# A nanobody against a pili assembly chaperone domain

The target is the pili assembly chaperone N-terminal domain-containing protein of Pontixanthobacter aquaemixtae.

Target sequence: MALAAAPAVAVGLSPLEKGGLTDSASKAFYLTVINPYNDVREFKLYVERSDGSQVEIRPQRLRIAGQKQRRVLVILNDLAPGEAKTVRVCASLAKQQGIINARVCSDLSARRVDRRAVEPGDGN

Starting nanobody, numbered sequentially along the chain: QVQLQESGGGLVQPGGSLRLSCAASGSISSLNFMGWYRQPPGKQREWVATIFSDGGIDYADSVKGRFAISRDNAKNTVYLQMNDLKPEDTAVYYCNALKGQRESWGQGTQVTVSS

The predicted pose of the binder on its target:
């Protein structure tokens, strides 16, 4: 009787945590999506939680060859000056496999900073 | 939640140096970032420097080339080396850390640059 091999994960995602600074209203991150299967699979990315950021994911769905990986771009938009926001972006198989569709998530944190906080005219 | 405690502030003449320390109650290697902010008298708090979990570093324009942020993961401590200090560097300096949605601040340490 052959044991059914359970994959350790249904999708790889890296990094699982990343922080970044921006001096504008937007901060971009790269995530790497990894196919642990031996054949082509389609994956999806989605925002599981957002603290009011407009979040852009490019692409949201992607096909990856067996045992290969692809990068996706995640952009947090609409950061107010001084604001720190955290979003959770998750990846899973695009088609549900049985009852449970396992997912892996990455927490992305951005803070908008002002590199020139001391204004010449206001310091007087 | 990580607790932060600053030290190393004081009174110094223009052109002088100080090193600030920020001791954390837990491991700093897993924090998204740690950094320094300062609040000059009568002004809003402003960003000074950040060190990321991957070792990346960034500075405000007004301190580039004069200040250096560093960390010692074994001591759970972040440092701010401040050189060529100017009167406009006078402020309360705060240590900050971010992990996920958990933001921590220290109590602040006073730096006064006065001739």
């Amino acid at each position: 009787m052959a044991l059914a091999a359970a994959p350790a994960v249904a999708v790889g995602l890296s990094p699982l945590e990343k922080g970044g600074l921006t001096d504008s209203a937007s901060k971009a991150f790269y995530l790497t999506v990894i196919n642990p299967y031996n054949d082509v699979r389609e994956f999806k990315l989605y925002v599981e939680r957002s603290d009011g950021s407009q979040v852009e994911i490019r692409p949201q769905r992607l096909r990856i060859a067996g045992q290969k990986q692809r990068r996706v771009l995640v952009i947090l938009n609409d950061l107010a000056p001084g604001e720190a926001k955290t979003v959770r972006v998750c990846a899973s198989l695009a088609k549900q496999q049985g009852i449970i569709n396992a997912r892996v998530c990455s927490d992305l944190s951005a803070r908008r900073v002002d590199r020139r906080a001391v204004e010449p005219g206001d310091g007087n | 939640q990580v607790q932060l405690q600053e030290s190393g502030g004081g009174l110094v003449q223009p052109g002088g140096s100080l090193r600030l320390s920020c001791a954390a109650s837990g491991s700093i290697s897993s924090l998204n970032f740690m950094g320094w902010y300062r609040q000059p008298p009568g002004k809003q708090r402003e960003w000074v420097a950040t060190i990321f979990s991957d070792g990346g570093i960034d500075y405000a324009d007004s301190v580039k080339g004069r200040f250096a942020i560093s960390r010692d993961n074994a001591k759970n401590t972040v440092y701010l080396q401040m050189n060529d200090l100017k009167p406009e560097d006078t402020a309360v300096y705060y240590c900050n850390a971010l992990k996920g949605q958990r933001e921590s601040w220290g109590q602040g340490t006073q730096v006064t640059v006065s001739s």

All structures and changes in binding described here are predicted, not measured.

## The CDR2 and CDR1 loops

Step 1 combines F52W and D58P in CDR2, and the pair is predicted to be highly unfavorable to binding. The binder's Phe52 lies against target Gly19, Gly20 and Leu21, while its Asp58 forms a salt bridge with target Arg115. The variant has no reliable pose. Tryptophan may crowd the site, and proline removes the charge and constrains the backbone, but their effects cannot be separated.

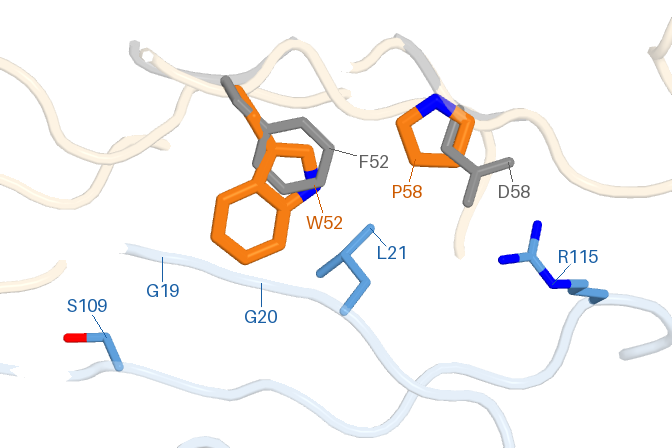
F52W and D58P overlaid on the earlier pose near target Gly19, Gly20, Leu21 and Arg115, with old side chains gray, new ones orange and target residues blue. Only one of the repeated predictions is pictured each time, with dashes for its possible hydrogen bonds; some don't hold up in repeat predictions, and the text doesn't count them.

In step 2, the N32E variant is expected to bind the target much worse. Asn32, in the binder's CDR1, only grazes target Glu17 and Ser109, yet glutamate leaves the pose uncertain. Repulsion from Glu17 is a possible cause.

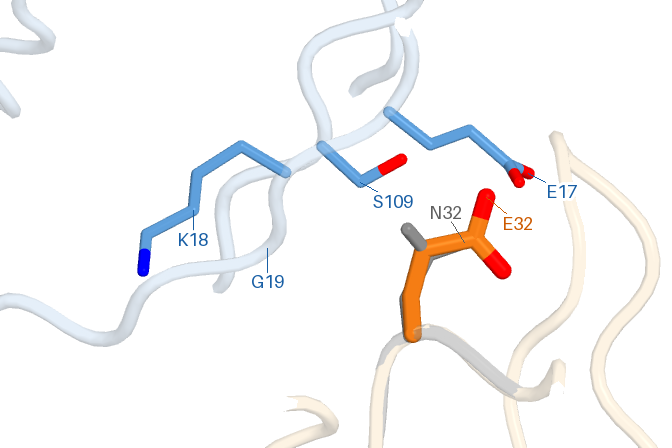
N32E overlaid on the earlier pose, beside target Glu17 and Ser109.

In step 3, the F33I variant's predicted grip is far looser than before. The binder's Phe33 rests on target Gly19, Leu21 and Arg111, and isoleucine yields no dependable pose. Both are hydrophobic, so shape may matter: isoleucine branches right next to the backbone.

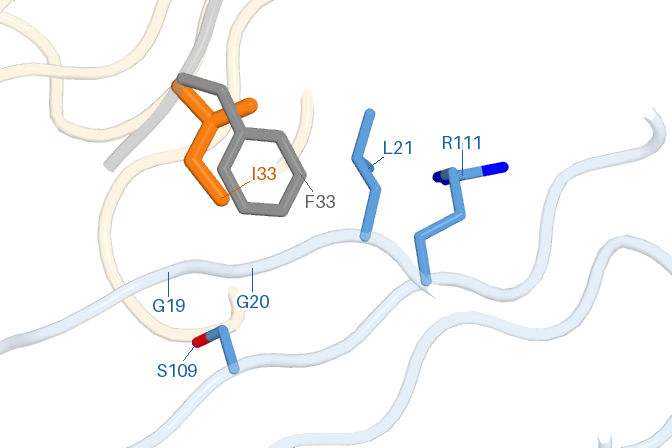
F33I overlaid on the earlier pose, near target Gly19, Leu21 and Arg111.

## CDR3 and CDR1 against the target's strands

With Q101F, step 4, the modelled association improves greatly. Gln101, in the binder's CDR3, hydrogen-bonds to target Asp51. Phenylalanine instead packs against target Arg49, Ser50, Asp51, Thr86, Val87 and Arg88. Even a polar-looking patch offers nonpolar surface, in arginine stems and threonine methyl groups, and covering it probably outweighs the lost bond. Q101F is carried forward.

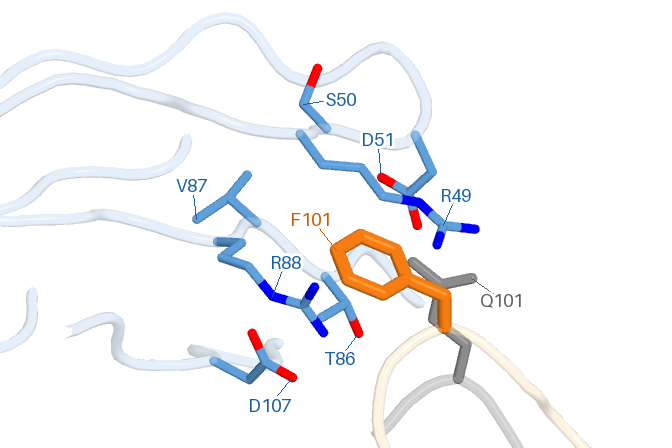
Q101F among target Arg49, Ser50, Asp51, Thr86, Val87 and Arg88.

In step 5, F33L raises predicted binding. The binder's Phe33, by now touching target Gly19, Ser109 and Arg111, gives way to a leucine that settles on Gly19 and Gly20. Glycines leave the target's backbone exposed, and leucine, branching farther out than isoleucine, may fit it more closely. Isoleucine was tried before Q101F, however, so that comparison is imperfect. The best design so far now carries Q101F and F33L.

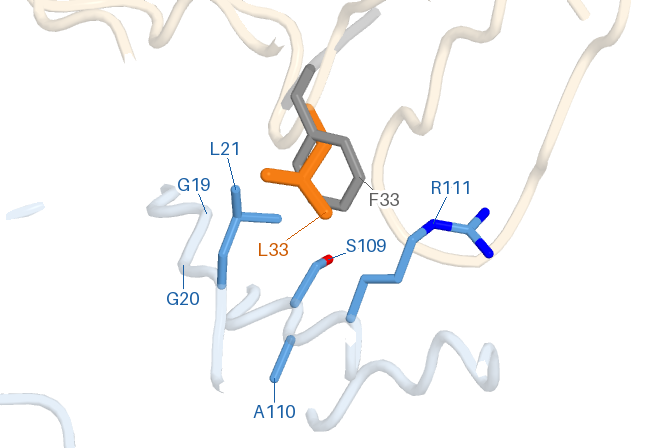
F33L near target Gly19, Gly20, Ser109 and Arg111.

In step 6, N96G, placed in the best design so far, appears very unfavorable to computed binding. The binder's Asn96 only brushes target Arg111, so its contacts do not explain why the pose becomes uncertain. Glycine may loosen the base of CDR3.

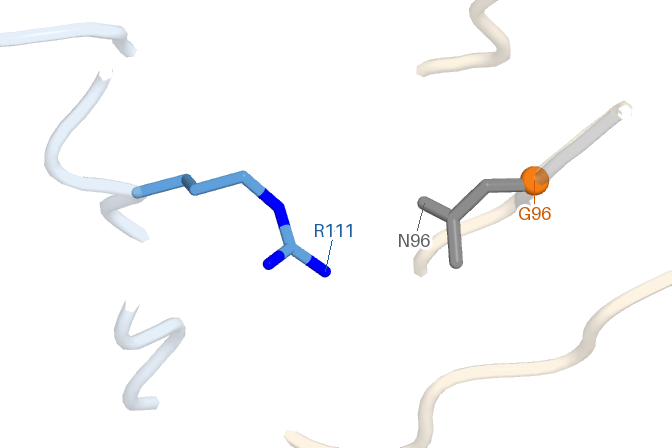
N96G overlaid on the earlier pose, beside target Arg111.

In step 7, the L33G variant is predicted to bind much worse. Nothing replaces the binder leucine's packing on target Gly19 and Gly20, and no trustworthy pose emerges. Since those glycines have no side chains, the binder probably has to supply the bulk.

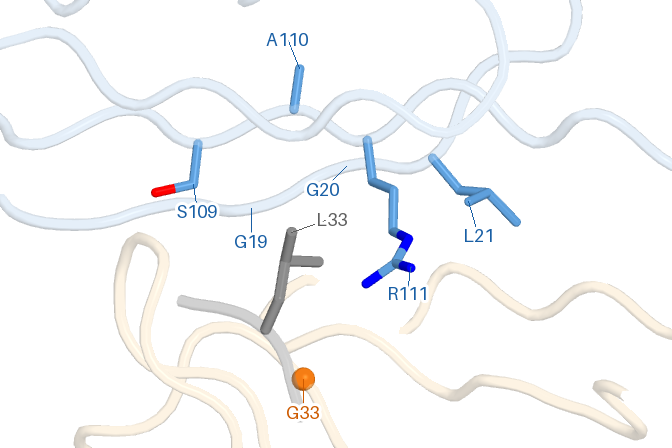
L33G near target Gly19 and Gly20.

In step 8, the F101S variant's modelled grip is far looser. Serine touches only target Asp51, giving up the ring's spread across Arg49, Ser50, Thr86, Val87 and Arg88. The binder shifts and makes some new contacts, but its Leu33 leaves target Gly19, its Leu98 leaves Ser109, and its Gly100 loses a backbone hydrogen bond to Thr86. The ring thus seems to anchor more than its own patch.

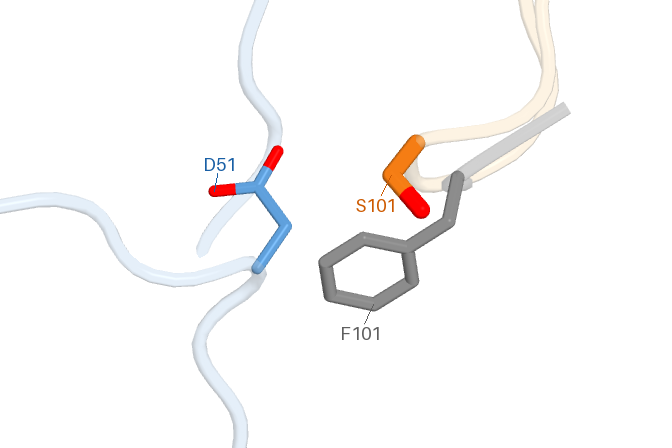
F101S beside target Asp51, with the old binder overlaid on the new pose.

## Around target Glu17 and Asp107

With N32K, step 9, the predicted association deteriorates. In the best design so far, the binder's Asn32 is well engaged: it hydrogen-bonds to target Ser109 and the backbones of Lys18 and Asp107, while its own backbone pairs with Gly19. Lysine trades this network for packing on Glu17 and Asp107, and binder Leu33 slips off Gly19. A short amide, able to both donate and accept hydrogen bonds, apparently suits the site better than a long cation. New contacts elsewhere do not compensate.

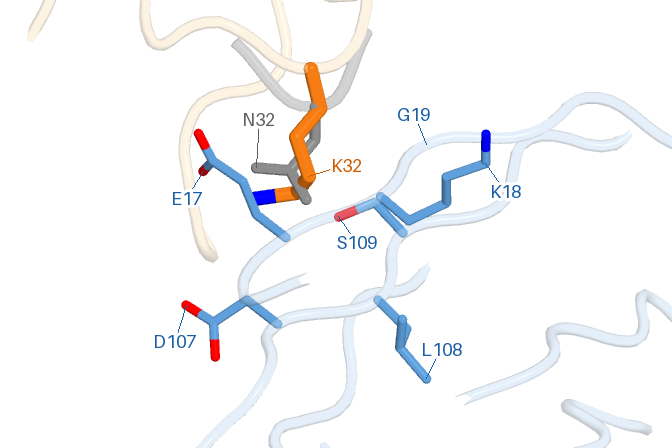
N32K among target Glu17, Lys18, Gly19, Asp107 and Ser109.

In step 10, G100R lowers computed binding. This CDR3 position keeps its backbone hydrogen bond to target Thr86, and arginine adds salt bridges to Glu17 and Asp107. It also comes close to the positive target Arg88. That repulsion, the cost of stripping water from charges, or the loss of glycine's flexibility may outweigh the bridges.

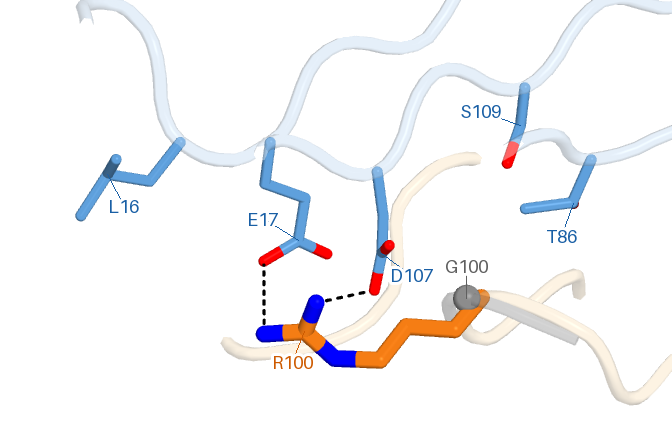
G100R near target Glu17, Thr86 and Asp107.

In step 11, N32R is predicted to be strongly unfavorable to binding. The variant has no convincing pose to replace the one in which binder Asn32 bonds to target Lys18, Gly19, Asp107 and Ser109. Like lysine, arginine is probably too long to reproduce that network.

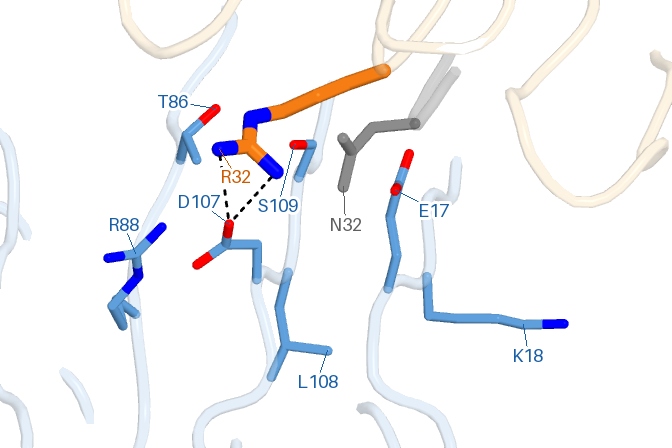
N32R near target Glu17, Lys18, Asp107 and Ser109.

Step 12 pairs N32R with D58N, and this variant is expected to bind much worse than the best design so far. In a shifted pose, binder Arg32 exchanges the asparagine's hydrogen bonds for salt bridges with target Glu17 and Asp107, close to the like-charged Arg88. Binder Asn58 touches target Leu21 instead of pairing with Arg115, and binder Tyr59 loses its backbone bond to that arginine. Because N32R fares badly alone, the cost of D58N is unclear.

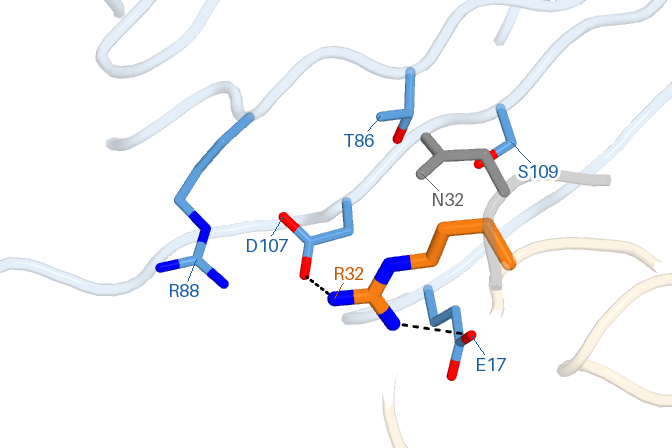
N32R near target Glu17, Arg88 and Asp107, with the old binder overlaid on the new pose.

## The Thr86 patch and the CDR loops

In step 13, the F101W variant's predicted grip is looser than before. The binder's tryptophan covers much the same patch as phenylalanine, loses target Ser50, reaches Asp51 and Asp107, and hydrogen-bonds to the backbone of Thr86. These contacts do not explain the decline, though the larger ring may fit less comfortably.

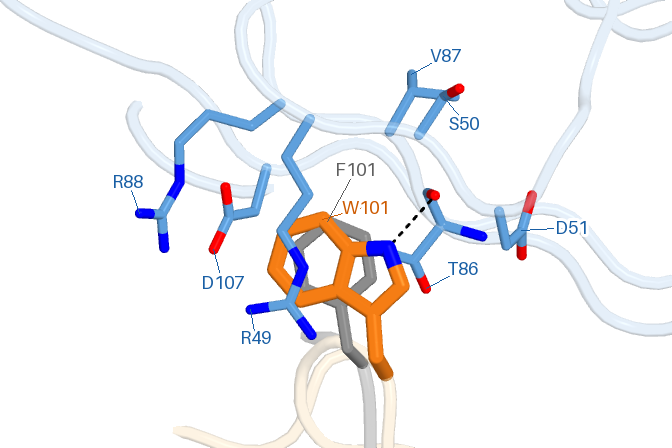
F101W among target Arg49, Asp51, Thr86, Val87, Arg88 and Asp107.

With N32D and Y59K, step 14, the modelled association deteriorates sharply, leaving no reliable pose. Aspartate matches the binder's Asn32 in size, but cannot donate side-chain hydrogen bonds and brings negative charge near target Asp107. In CDR2, Tyr59 bonds through its backbone to target Arg115, which lysine might repel. Either change, or both, could be responsible.

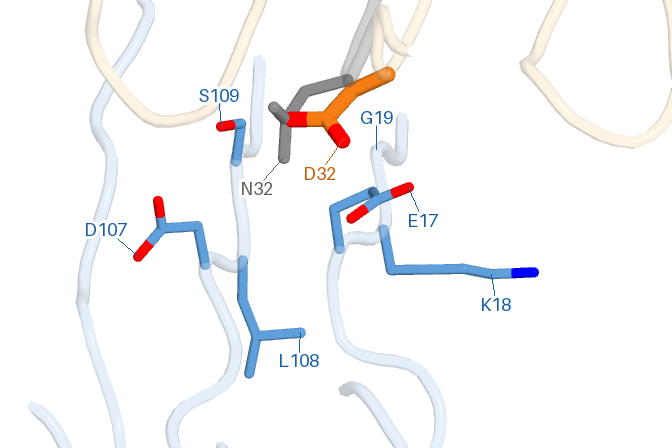
N32D overlaid on the earlier pose, near target Lys18, Gly19, Asp107 and Ser109.

In step 15, T50N and L98I together raise predicted binding. Binder position 50, in CDR2, packs on target Leu21 before and after. In CDR3, Leu98 rests on target Ser109, whereas isoleucine only skims Ala84, Thr86, Ser109 and Arg111. Meanwhile binder Leu33 gains contact with Ser109, and binder Asn96 hydrogen-bonds to Arg111. The benefit may come from these neighbors settling, and neither change can be credited alone. Both are carried forward.

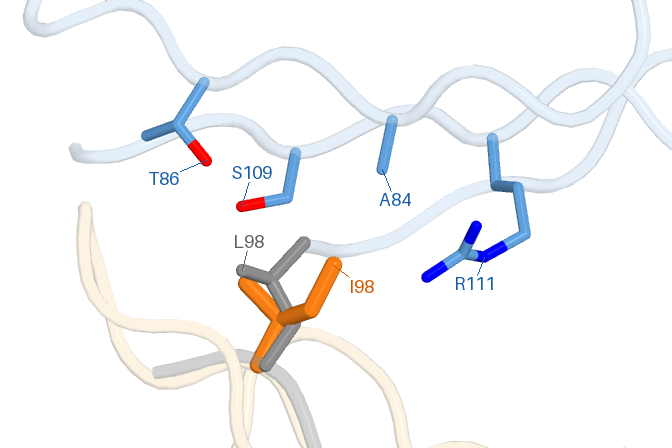
L98I near target Ala84, Thr86, Ser109 and Arg111.

In step 16, S30K seems inconsequential for predicted binding. Ser30, in the binder's CDR1, is barely within reach of target Glu17. Lysine packs against it without forming a salt bridge, and such a peripheral contact probably adds little. Ser30 stays.

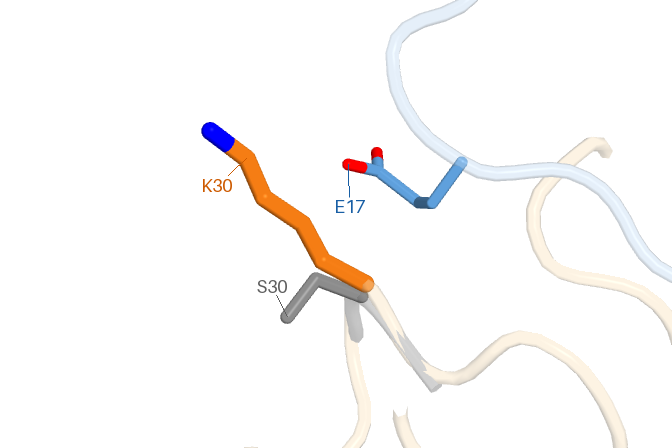
S30K beside target Glu17.

## The whole interface

The best design overall carries F33L, T50N, L98I and Q101F. It has a confidently modelled interface and is predicted to bind far better than the starting nanobody.

Final sequence: QVQLQESGGGLVQPGGSLRLSCAASGSISSLNLMGWYRQPPGKQREWVANIFSDGGIDYADSVKGRFAISRDNAKNTVYLQMNDLKPEDTAVYYCNAIKGFRESWGQGTQVTVSS

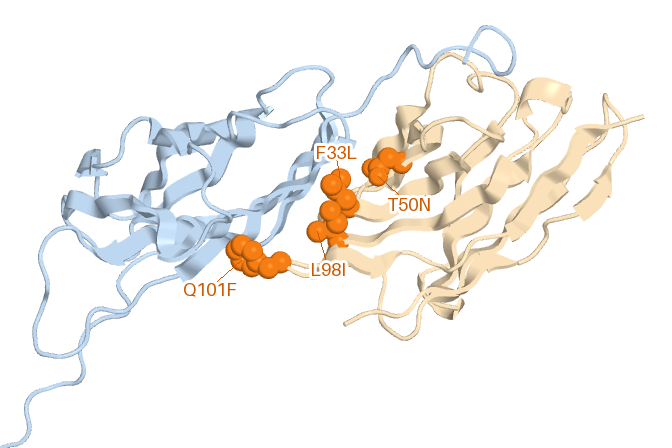
The final complex, with the target pale blue, the binder pale orange and side chains that differ from the start as orange spheres.

The predictions favor well-fitted hydrophobic side chains at binder positions 101 and 33. Phenylalanine at 101 covers the target patch around Arg49, Thr86 and Arg88, doing better than glutamine, serine or tryptophan. Leucine at 33 lies over target Gly19 and Gly20, where isoleucine and glycine fare badly. They also favor asparagine at binder position 32 for its backbone-directed hydrogen bonds, Asn96 near target Arg111, and glycine at 100. Asn50 and Ile98 are supported only as a pair.

The modelled interface further rests on binder Trp47 and Phe52 over target Leu21, and on salt bridges from binder Asp54, Asp58 and Glu103 to target Lys18, Arg115 and Arg111, respectively, though none of these was changed alone. The predictions argue against stripping the side chains at binder positions 33 and 96, and against placing charges at 32 or arginine at 100, however inviting target Glu17 and Asp107 look as partners.